Target: tail assembly chaperone

Target sequence: MTNNVFTLQALREETKKQFEPFAIKLSDGSQCELKSTLRLSKEDRKTVKDSIDALSKMDYEDDSPEGLDKVVEIISKIFYAVADKPAKLLSDLHDDDKHIQVALMTKVLNAWIEDTEAGEA

Starting minibinder: SEERKFLRTLKNNFQYMAAYVNFFEYLEENAGKYTDKEAAQLYRDHKARATAEYNRELAKILA

All structures and binding effects described here are computed, not measured.

## Phe14Ile and Lys47Pro

Binder Phe14, on helix 1, sits in a pocket of target Leu55, Ser56, Tyr60, Val71, Ile75 and Thr106. Binder Lys47, on helix 2, grazes target Glu117. For Phe14Ile with Lys47Pro, the predicted binding verdict is strongly unfavorable, and the starting design remains the running best.

No reliable complex emerges. Isoleucine may underfill the pocket and proline may disrupt helix 2, but this mutant cannot separate the two.

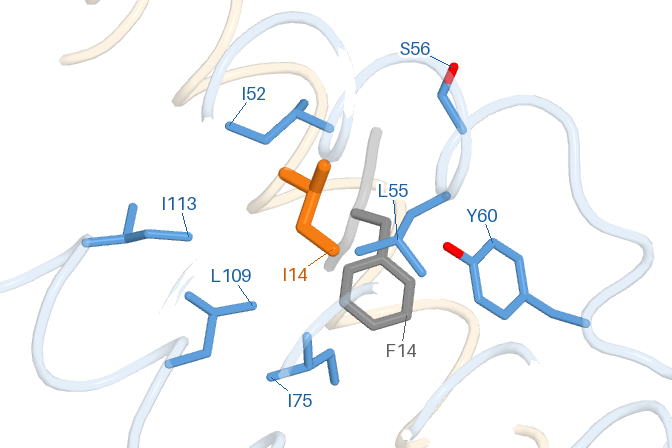
Phe14Ile, with the old side chain gray, the new one orange, and target residues including Leu55, Tyr60 and Ile75 blue. Here and below, any dashes link polar atoms that lie close in one sampled model; the text goes by what most predictions agree on, which may be fewer bonds.

## Asn22Arg and Arg44Tyr

Binder Asn22 lightly touches target Lys49 and Asp53, while binder Arg44 just reaches target Glu120. With Asn22Arg and Arg44Tyr, predicted affinity is flat, so neither swap is kept.

Arg22 forms a salt bridge with target Asp53 but approaches target Lys57, so attraction and repulsion may cancel. Tyr44 makes no lasting contact.

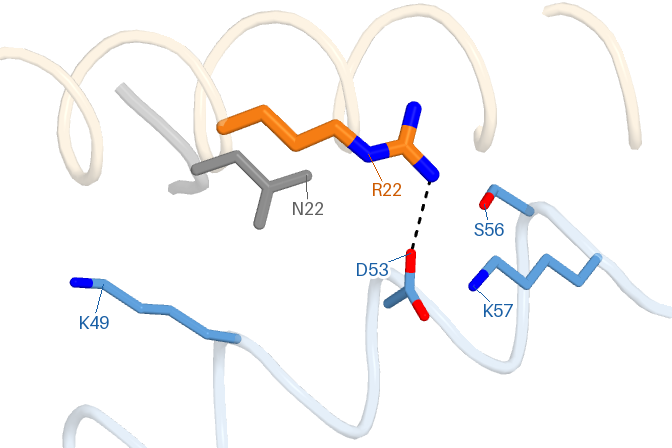
Asn22Arg beside target Lys49, Asp53 and Lys57.

## Val21Glu and Arg44Asn

Binder Val21 rests against target Lys49 and Ile52, and binder Arg44 skims target Glu120. If the binder takes Val21Glu and Arg44Asn, its complex is expected to form far less readily. Both swaps are dropped.

The mutant cannot be placed with confidence. A plausible cause is the cost of burying a charge against hydrophobic target Ile52, though Arg44Asn may contribute.

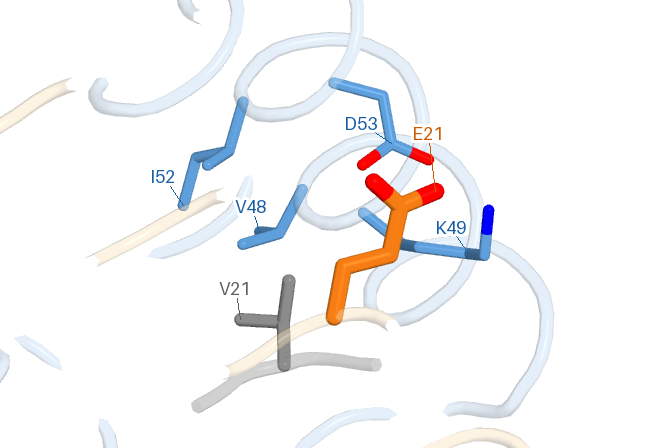
Val21Glu laid onto the earlier design's pose, near target Lys49 and Ile52.

## Lys11Thr and Val21Arg

Binder Lys11 lies against target Tyr60 and hydrogen-bonds to the target backbone at Ser56 and Met58. Binder Val21 covers target Lys49 and Ile52. The upshot of Lys11Thr with Val21Arg is much worse predicted binding, and the running best stands.

No dependable binding mode appears. Threonine is probably too short for lysine's backbone bonds, and arginine would bring bulk and positive charge next to target Lys49.

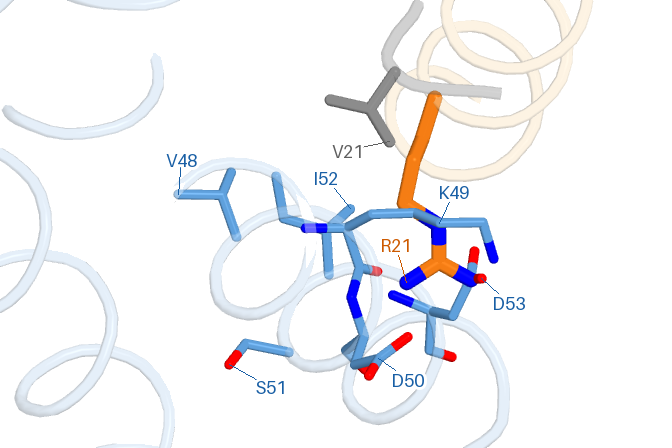
Val21Arg laid onto the earlier design's pose, near target Lys49, Ile52 and Asp53.

## Phe14Leu and Tyr16Ala

Binder Phe14 fills its pocket, and binder Tyr16 hydrogen-bonds to target Glu117. Assessed with Phe14Leu and Tyr16Ala, the binder is predicted to fall far short of the running best, so the pair is discarded.

Its position on the target is uncertain. Leucine is hydrophobic but lacks the broad, flat ring this pocket may need, and alanine cannot supply tyrosine's hydrogen bond.

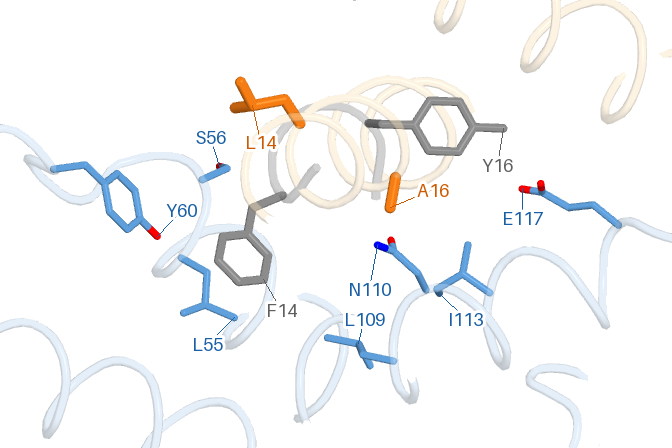
Phe14Leu and Tyr16Ala laid onto the earlier design's pose, with target Leu55, Tyr60 and Glu117.

## Phe14Ala and Tyr16Arg

The same pocket contacts and the bond to target Glu117 are involved here. The Phe14Ala, Tyr16Arg mutant is modelled to engage the target far less strongly than the running best, and is set aside.

Again there is no trustworthy complex. Alanine would leave the pocket largely empty. Loss of the ring at binder position 14 is common to three poor results, which suggests that it matters, although each includes a second swap.

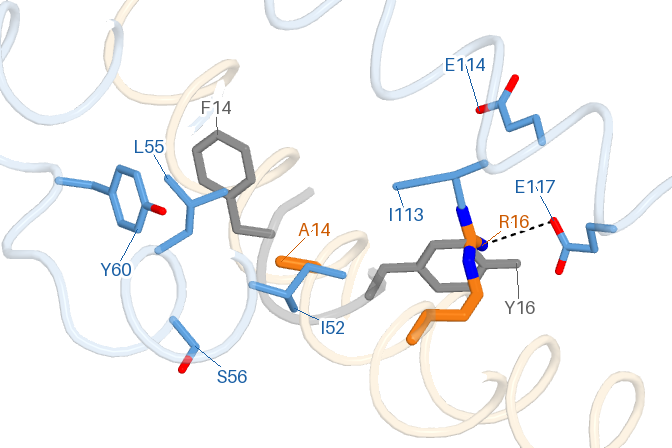
Phe14Ala and Tyr16Arg with target Leu55, Tyr60, Glu114 and Glu117.

## Asn13Asp and Glu28Arg

On helix 1, binder Asn13 brushes target Thr106 and Asn110, and binder Glu28 forms a salt bridge with target Arg45. For Asn13Asp with Glu28Arg, the computed binding verdict is strongly favorable. This mutant becomes the running best.

Asp13 only grazes target Thr106, and Arg28 lies against target Arg45 despite their like charges. Binder Glu25 moves its salt bridge from target Lys49 to Arg45, and binder Tyr16 loses its bond to target Glu117. Arginines can stack, and the new charge pairing may help, but the contacts do not readily explain so large a gain.

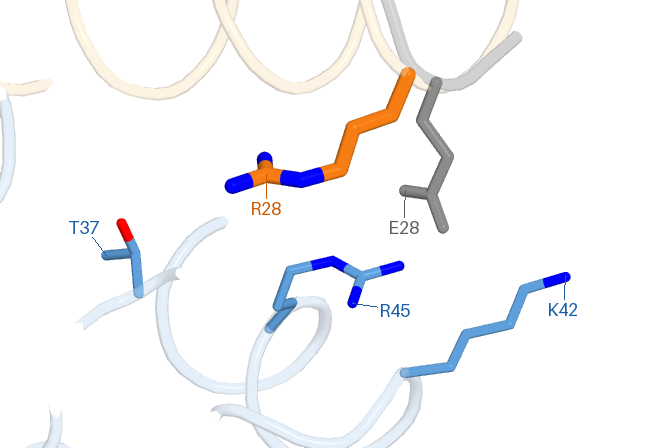
Glu28Arg beside target Thr37, Lys42 and Arg45.

## Phe24Gln and Asp36Lys

Binder Phe24 leans on target Glu120, while binder Asp36, on helix 2, has no stable target contact. With Phe24Gln and Asp36Lys, predicted affinity is up, and both swaps join the running best.

Gln24 touches target Glu120 only lightly, Lys36 still has no steady partner, and binder Tyr20 gains a hydrogen bond to that glutamate. A polar amide may suit this acidic neighborhood better than a phenyl ring, or the added positive charge may help from a distance.

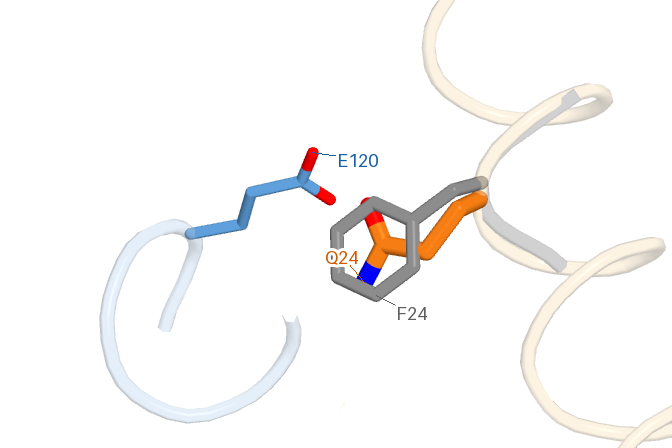
Phe24Gln beside target Glu120.

## Tyr20Leu and Tyr43Gln

Binder Tyr20 contacts target Ile113 and Glu117 and hydrogen-bonds to target Glu120. Binder Tyr43, on helix 2, also meets target Glu117. If the binder takes Tyr20Leu and Tyr43Gln, its complex is predicted to form more readily. Both swaps are carried forward.

Leu20 keeps the hydrophobic contact with target Ile113, and Gln43 adds a hydrogen bond to target Glu117. Binder Tyr16 now bonds to target Glu114, and binder Asp13 settles against target Thr106. Replacing two bulky rings may let the surfaces fit more closely.

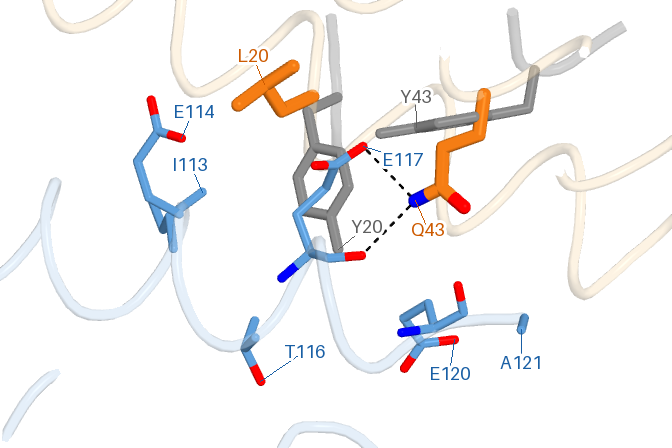
Tyr20Leu and Tyr43Gln with target Ile113, Glu117 and Glu120.

## Leu7Arg and Arg28Tyr

Binder Leu7 touches target Tyr60. Binder Arg28 lies along target Arg45 and now pairs with target Glu120. Put simply, the Leu7Arg, Arg28Tyr mutant is expected to bind about the same, and it is not adopted.

Arg7 hydrogen-bonds to the target backbone from Asp62 to Ser64. Tyr28 bonds to target Thr37 and contacts target Leu38 and Arg45. These additions may only offset the lost salt bridge.

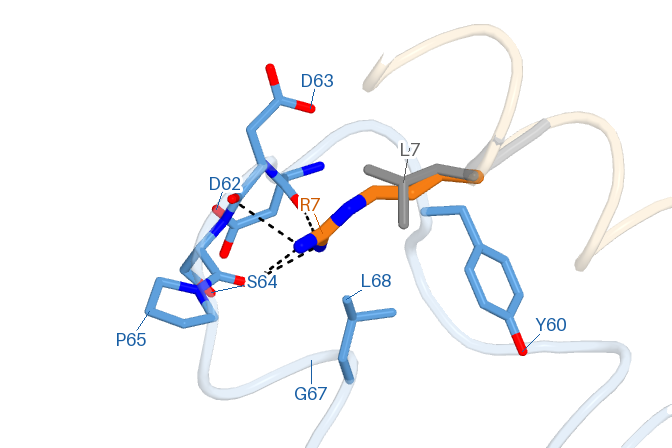
Leu7Arg with target Tyr60, Asp62, Asp63, Ser64 and Leu68.

## Gln15Glu and Ala18Arg

Binder Gln15 rests on target Ser56, and binder Ala18 sits at the fringe of target Ile52, Asp53 and Ser56. Assessed with Gln15Glu and Ala18Arg, the binder is predicted to perform like the running best, which stays.

Glu15 loosens from target Ser56. Arg18 pairs with target Asp53, but nearby target Lys57 and the loss of binder Arg28's salt bridge may cancel the benefit.

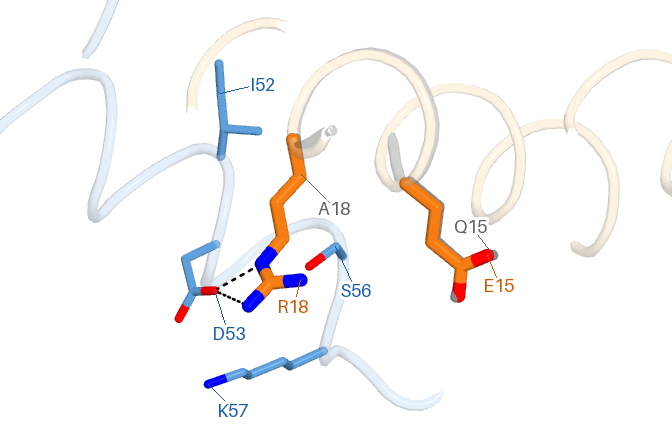
Ala18Arg and Gln15Glu with target Asp53, Ser56 and Lys57.

## Phe6Tyr and Lys47Arg

Binder Phe6 nestles among target Leu68, His99 and Val102, and binder Lys47 forms a salt bridge with target Glu114. The Phe6Tyr, Lys47Arg mutant is modelled to engage the target about as strongly as the running best, and is not kept.

Tyr6 gains a backbone hydrogen bond to target His99 but gives up target Val102, while Arg47 preserves the salt bridge. Both swaps are conservative, which probably accounts for the tie.

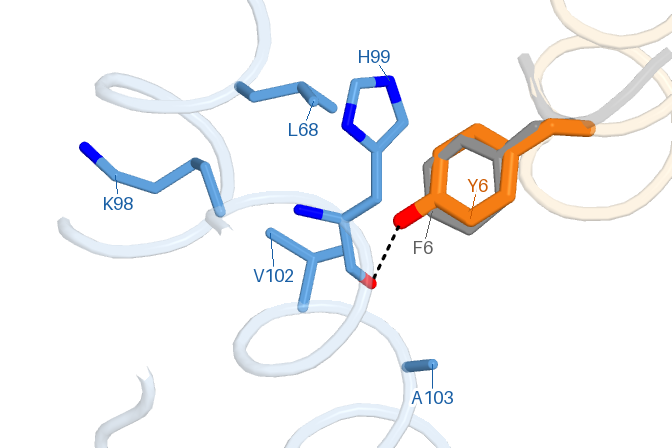
Phe6Tyr with target Leu68, His99 and Val102.

## Gln43Arg and Lys47Arg

On helix 2, binder Gln43 hydrogen-bonds to target Glu117 and binder Lys47 pairs with target Glu114. For Gln43Arg with Lys47Arg, the predicted binding verdict is neutral, leaving the running best unchanged.

Arg43 shifts to the backbone of target Glu120, and Arg47 makes only glancing contacts. Neither forms a salt bridge, which may be why extra positive charge earns nothing at this acidic patch.

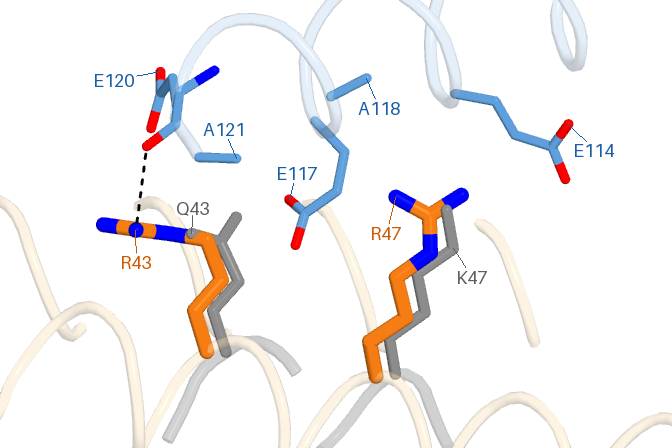
Gln43Arg and Lys47Arg with target Glu114, Glu117 and Glu120.

## Gln15Lys and Leu20Met

Binder Gln15 meets target Ser56, and binder Leu20 meets target Ile113. With Gln15Lys and Leu20Met, computed affinity is level, and neither swap is retained.

Lys15 scarcely reaches target Ser56. Met20 moves to target Glu117, which loses its packing with binder Gln43. The mutant seems to trade contacts without a net gain.

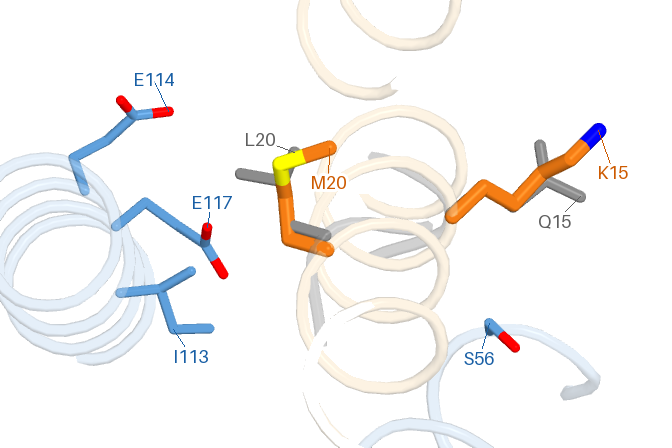
Leu20Met and Gln15Lys with target Ser56, Ile113 and Glu117.

## Phe14Tyr and Gln43His

Binder Phe14 occupies the pocket bordered by target Thr106, and binder Gln43 bonds to target Glu117. If the binder takes Phe14Tyr and Gln43His, its complex is expected to form about as readily. The running best holds.

Tyr14 keeps all the pocket contacts and adds a hydrogen bond to target Thr106, while His43 maintains the bond to target Glu117. Set against the isoleucine, leucine and alanine mutants, this supports the inference that the pocket prefers an aromatic ring.

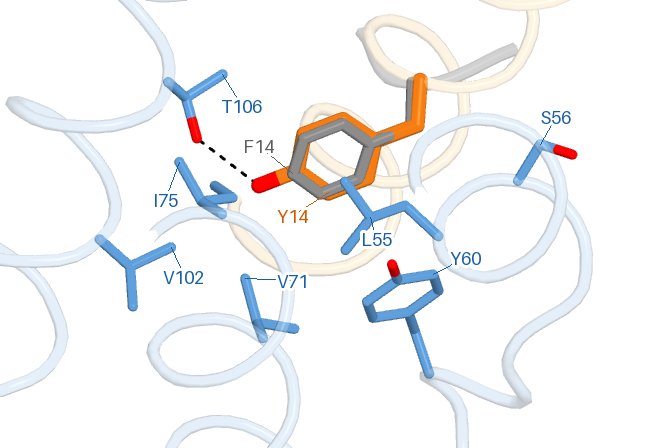
Phe14Tyr among target Leu55, Tyr60, Val71, Ile75 and Thr106.

## Lys11Ile and Asn22Arg

Binder Lys11 lies on target Tyr60, and binder Asn22 now hydrogen-bonds to target Lys49 and Asp53. In short, the Lys11Ile, Asn22Arg mutant is predicted to bind worse, and is dropped.

Ile11 still touches target Tyr60, and Arg22 again pairs with target Asp53 close to Lys57. Isoleucine cannot make the backbone bonds that lysine offers in some models. Asn22Arg was part of a neutral pair earlier, but here it replaces established hydrogen bonds, so either swap could be responsible.

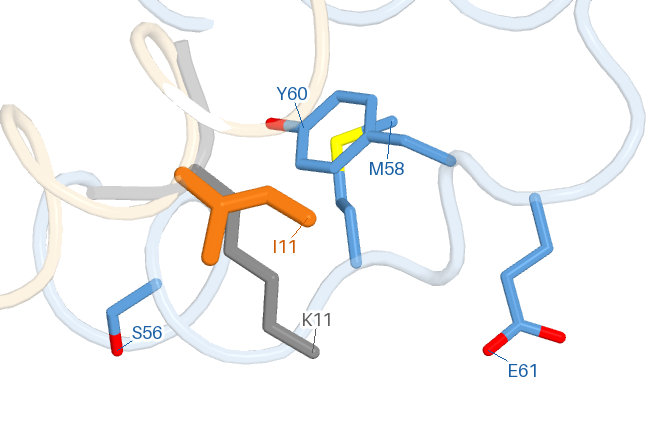
Lys11Ile with target Ser56, Met58 and Tyr60.

## Leu7Ala and Gln43Tyr

Binder Leu7 contacts target Tyr60, and binder Gln43 bonds to target Glu117. Assessed with Leu7Ala and Gln43Tyr, the binder roughly matches the running best in predicted binding and does not replace it.

Ala7 still reaches target Tyr60, Tyr43 rests on target Ala118, and binder Lys11 regains its backbone bond to target Ser56. Both swapped positions appear tolerant of very different side chains.

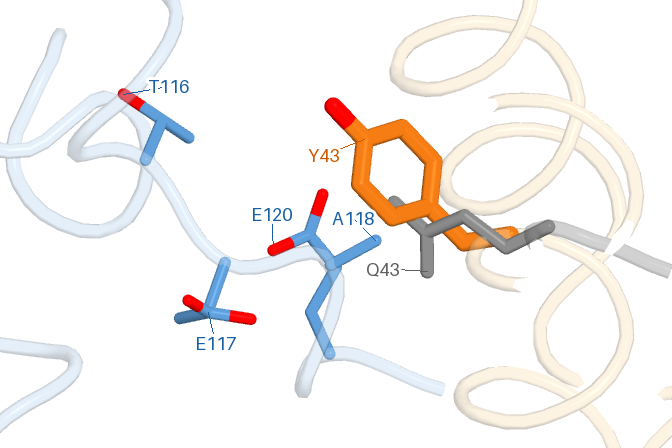
Gln43Tyr with target Glu117, Ala118 and Glu120.

## Arg4Lys and Leu10Phe

Binder Arg4 grazes target Glu61, while binder Leu10 fits between target Tyr60, Val102 and Thr106. The Arg4Lys, Leu10Phe mutant is modelled to engage the target less strongly than the running best, so neither swap is kept.

Lys4 remains peripheral. Phe10 exchanges target Thr106 for Ala103, and binder Phe6 loses target Val102. Crowding by the larger ring is a likely cause, though it is not tested alone.

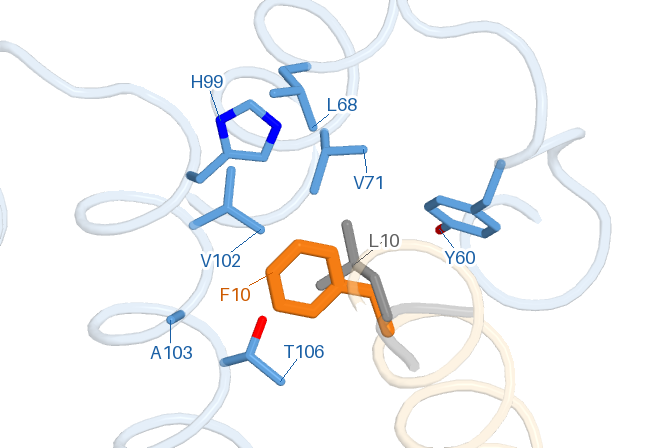
Leu10Phe with target Tyr60, Val102, Ala103 and Thr106.

## Overall best design

The best design carries Asn13Asp, Tyr20Leu, Phe24Gln, Glu28Arg, Asp36Lys and Tyr43Gln, and is predicted to bind far better than the start.

Final sequence: SEERKFLRTLKNDFQYMAALVNFQEYLRENAGKYTKKEAAQLQRDHKARATAEYNRELAKILA

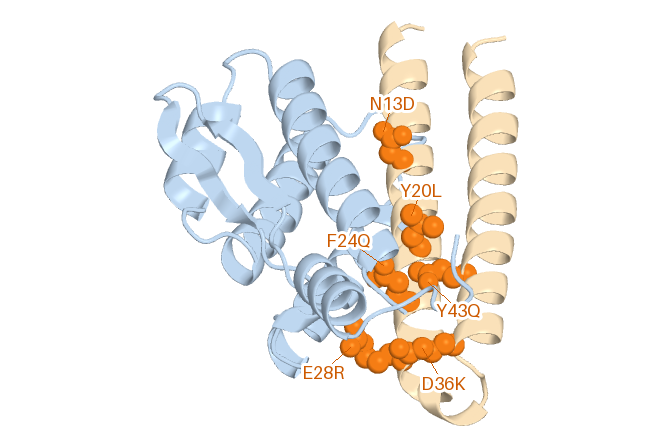
The final complex, with the target pale blue, the binder pale orange, and side chains that differ from the start as orange spheres.

## What the target wants

The predictions favor a hydrophobic face on binder helix 1: an aromatic ring at 14 for the pocket around target Leu55 and Tyr60, leucine at 10, an aromatic at 6, and valine at 21. Binder Met17, never varied, and leucine or methionine at 20 extend this face. Because swaps come in pairs, each single-position preference is an inference.

Around that core, the predictions favor polar side chains. Binder Gln24, Gln43 and Lys47 face the target's acidic stretch from Glu114 to Glu120, and binder Glu25 and Arg28 meet target Arg45. Binder Asp13 and Lys36 belong to favorable pairs, though their roles are unclear, while positions 7, 15 and 43 accept variety.

The predictions argue against losing the ring at binder position 14, enlarging 10, putting a charge at 21, shortening Lys11 to a branched residue, or placing proline in helix 2. An added hydrogen bond or salt bridge is not enough to expect tighter binding.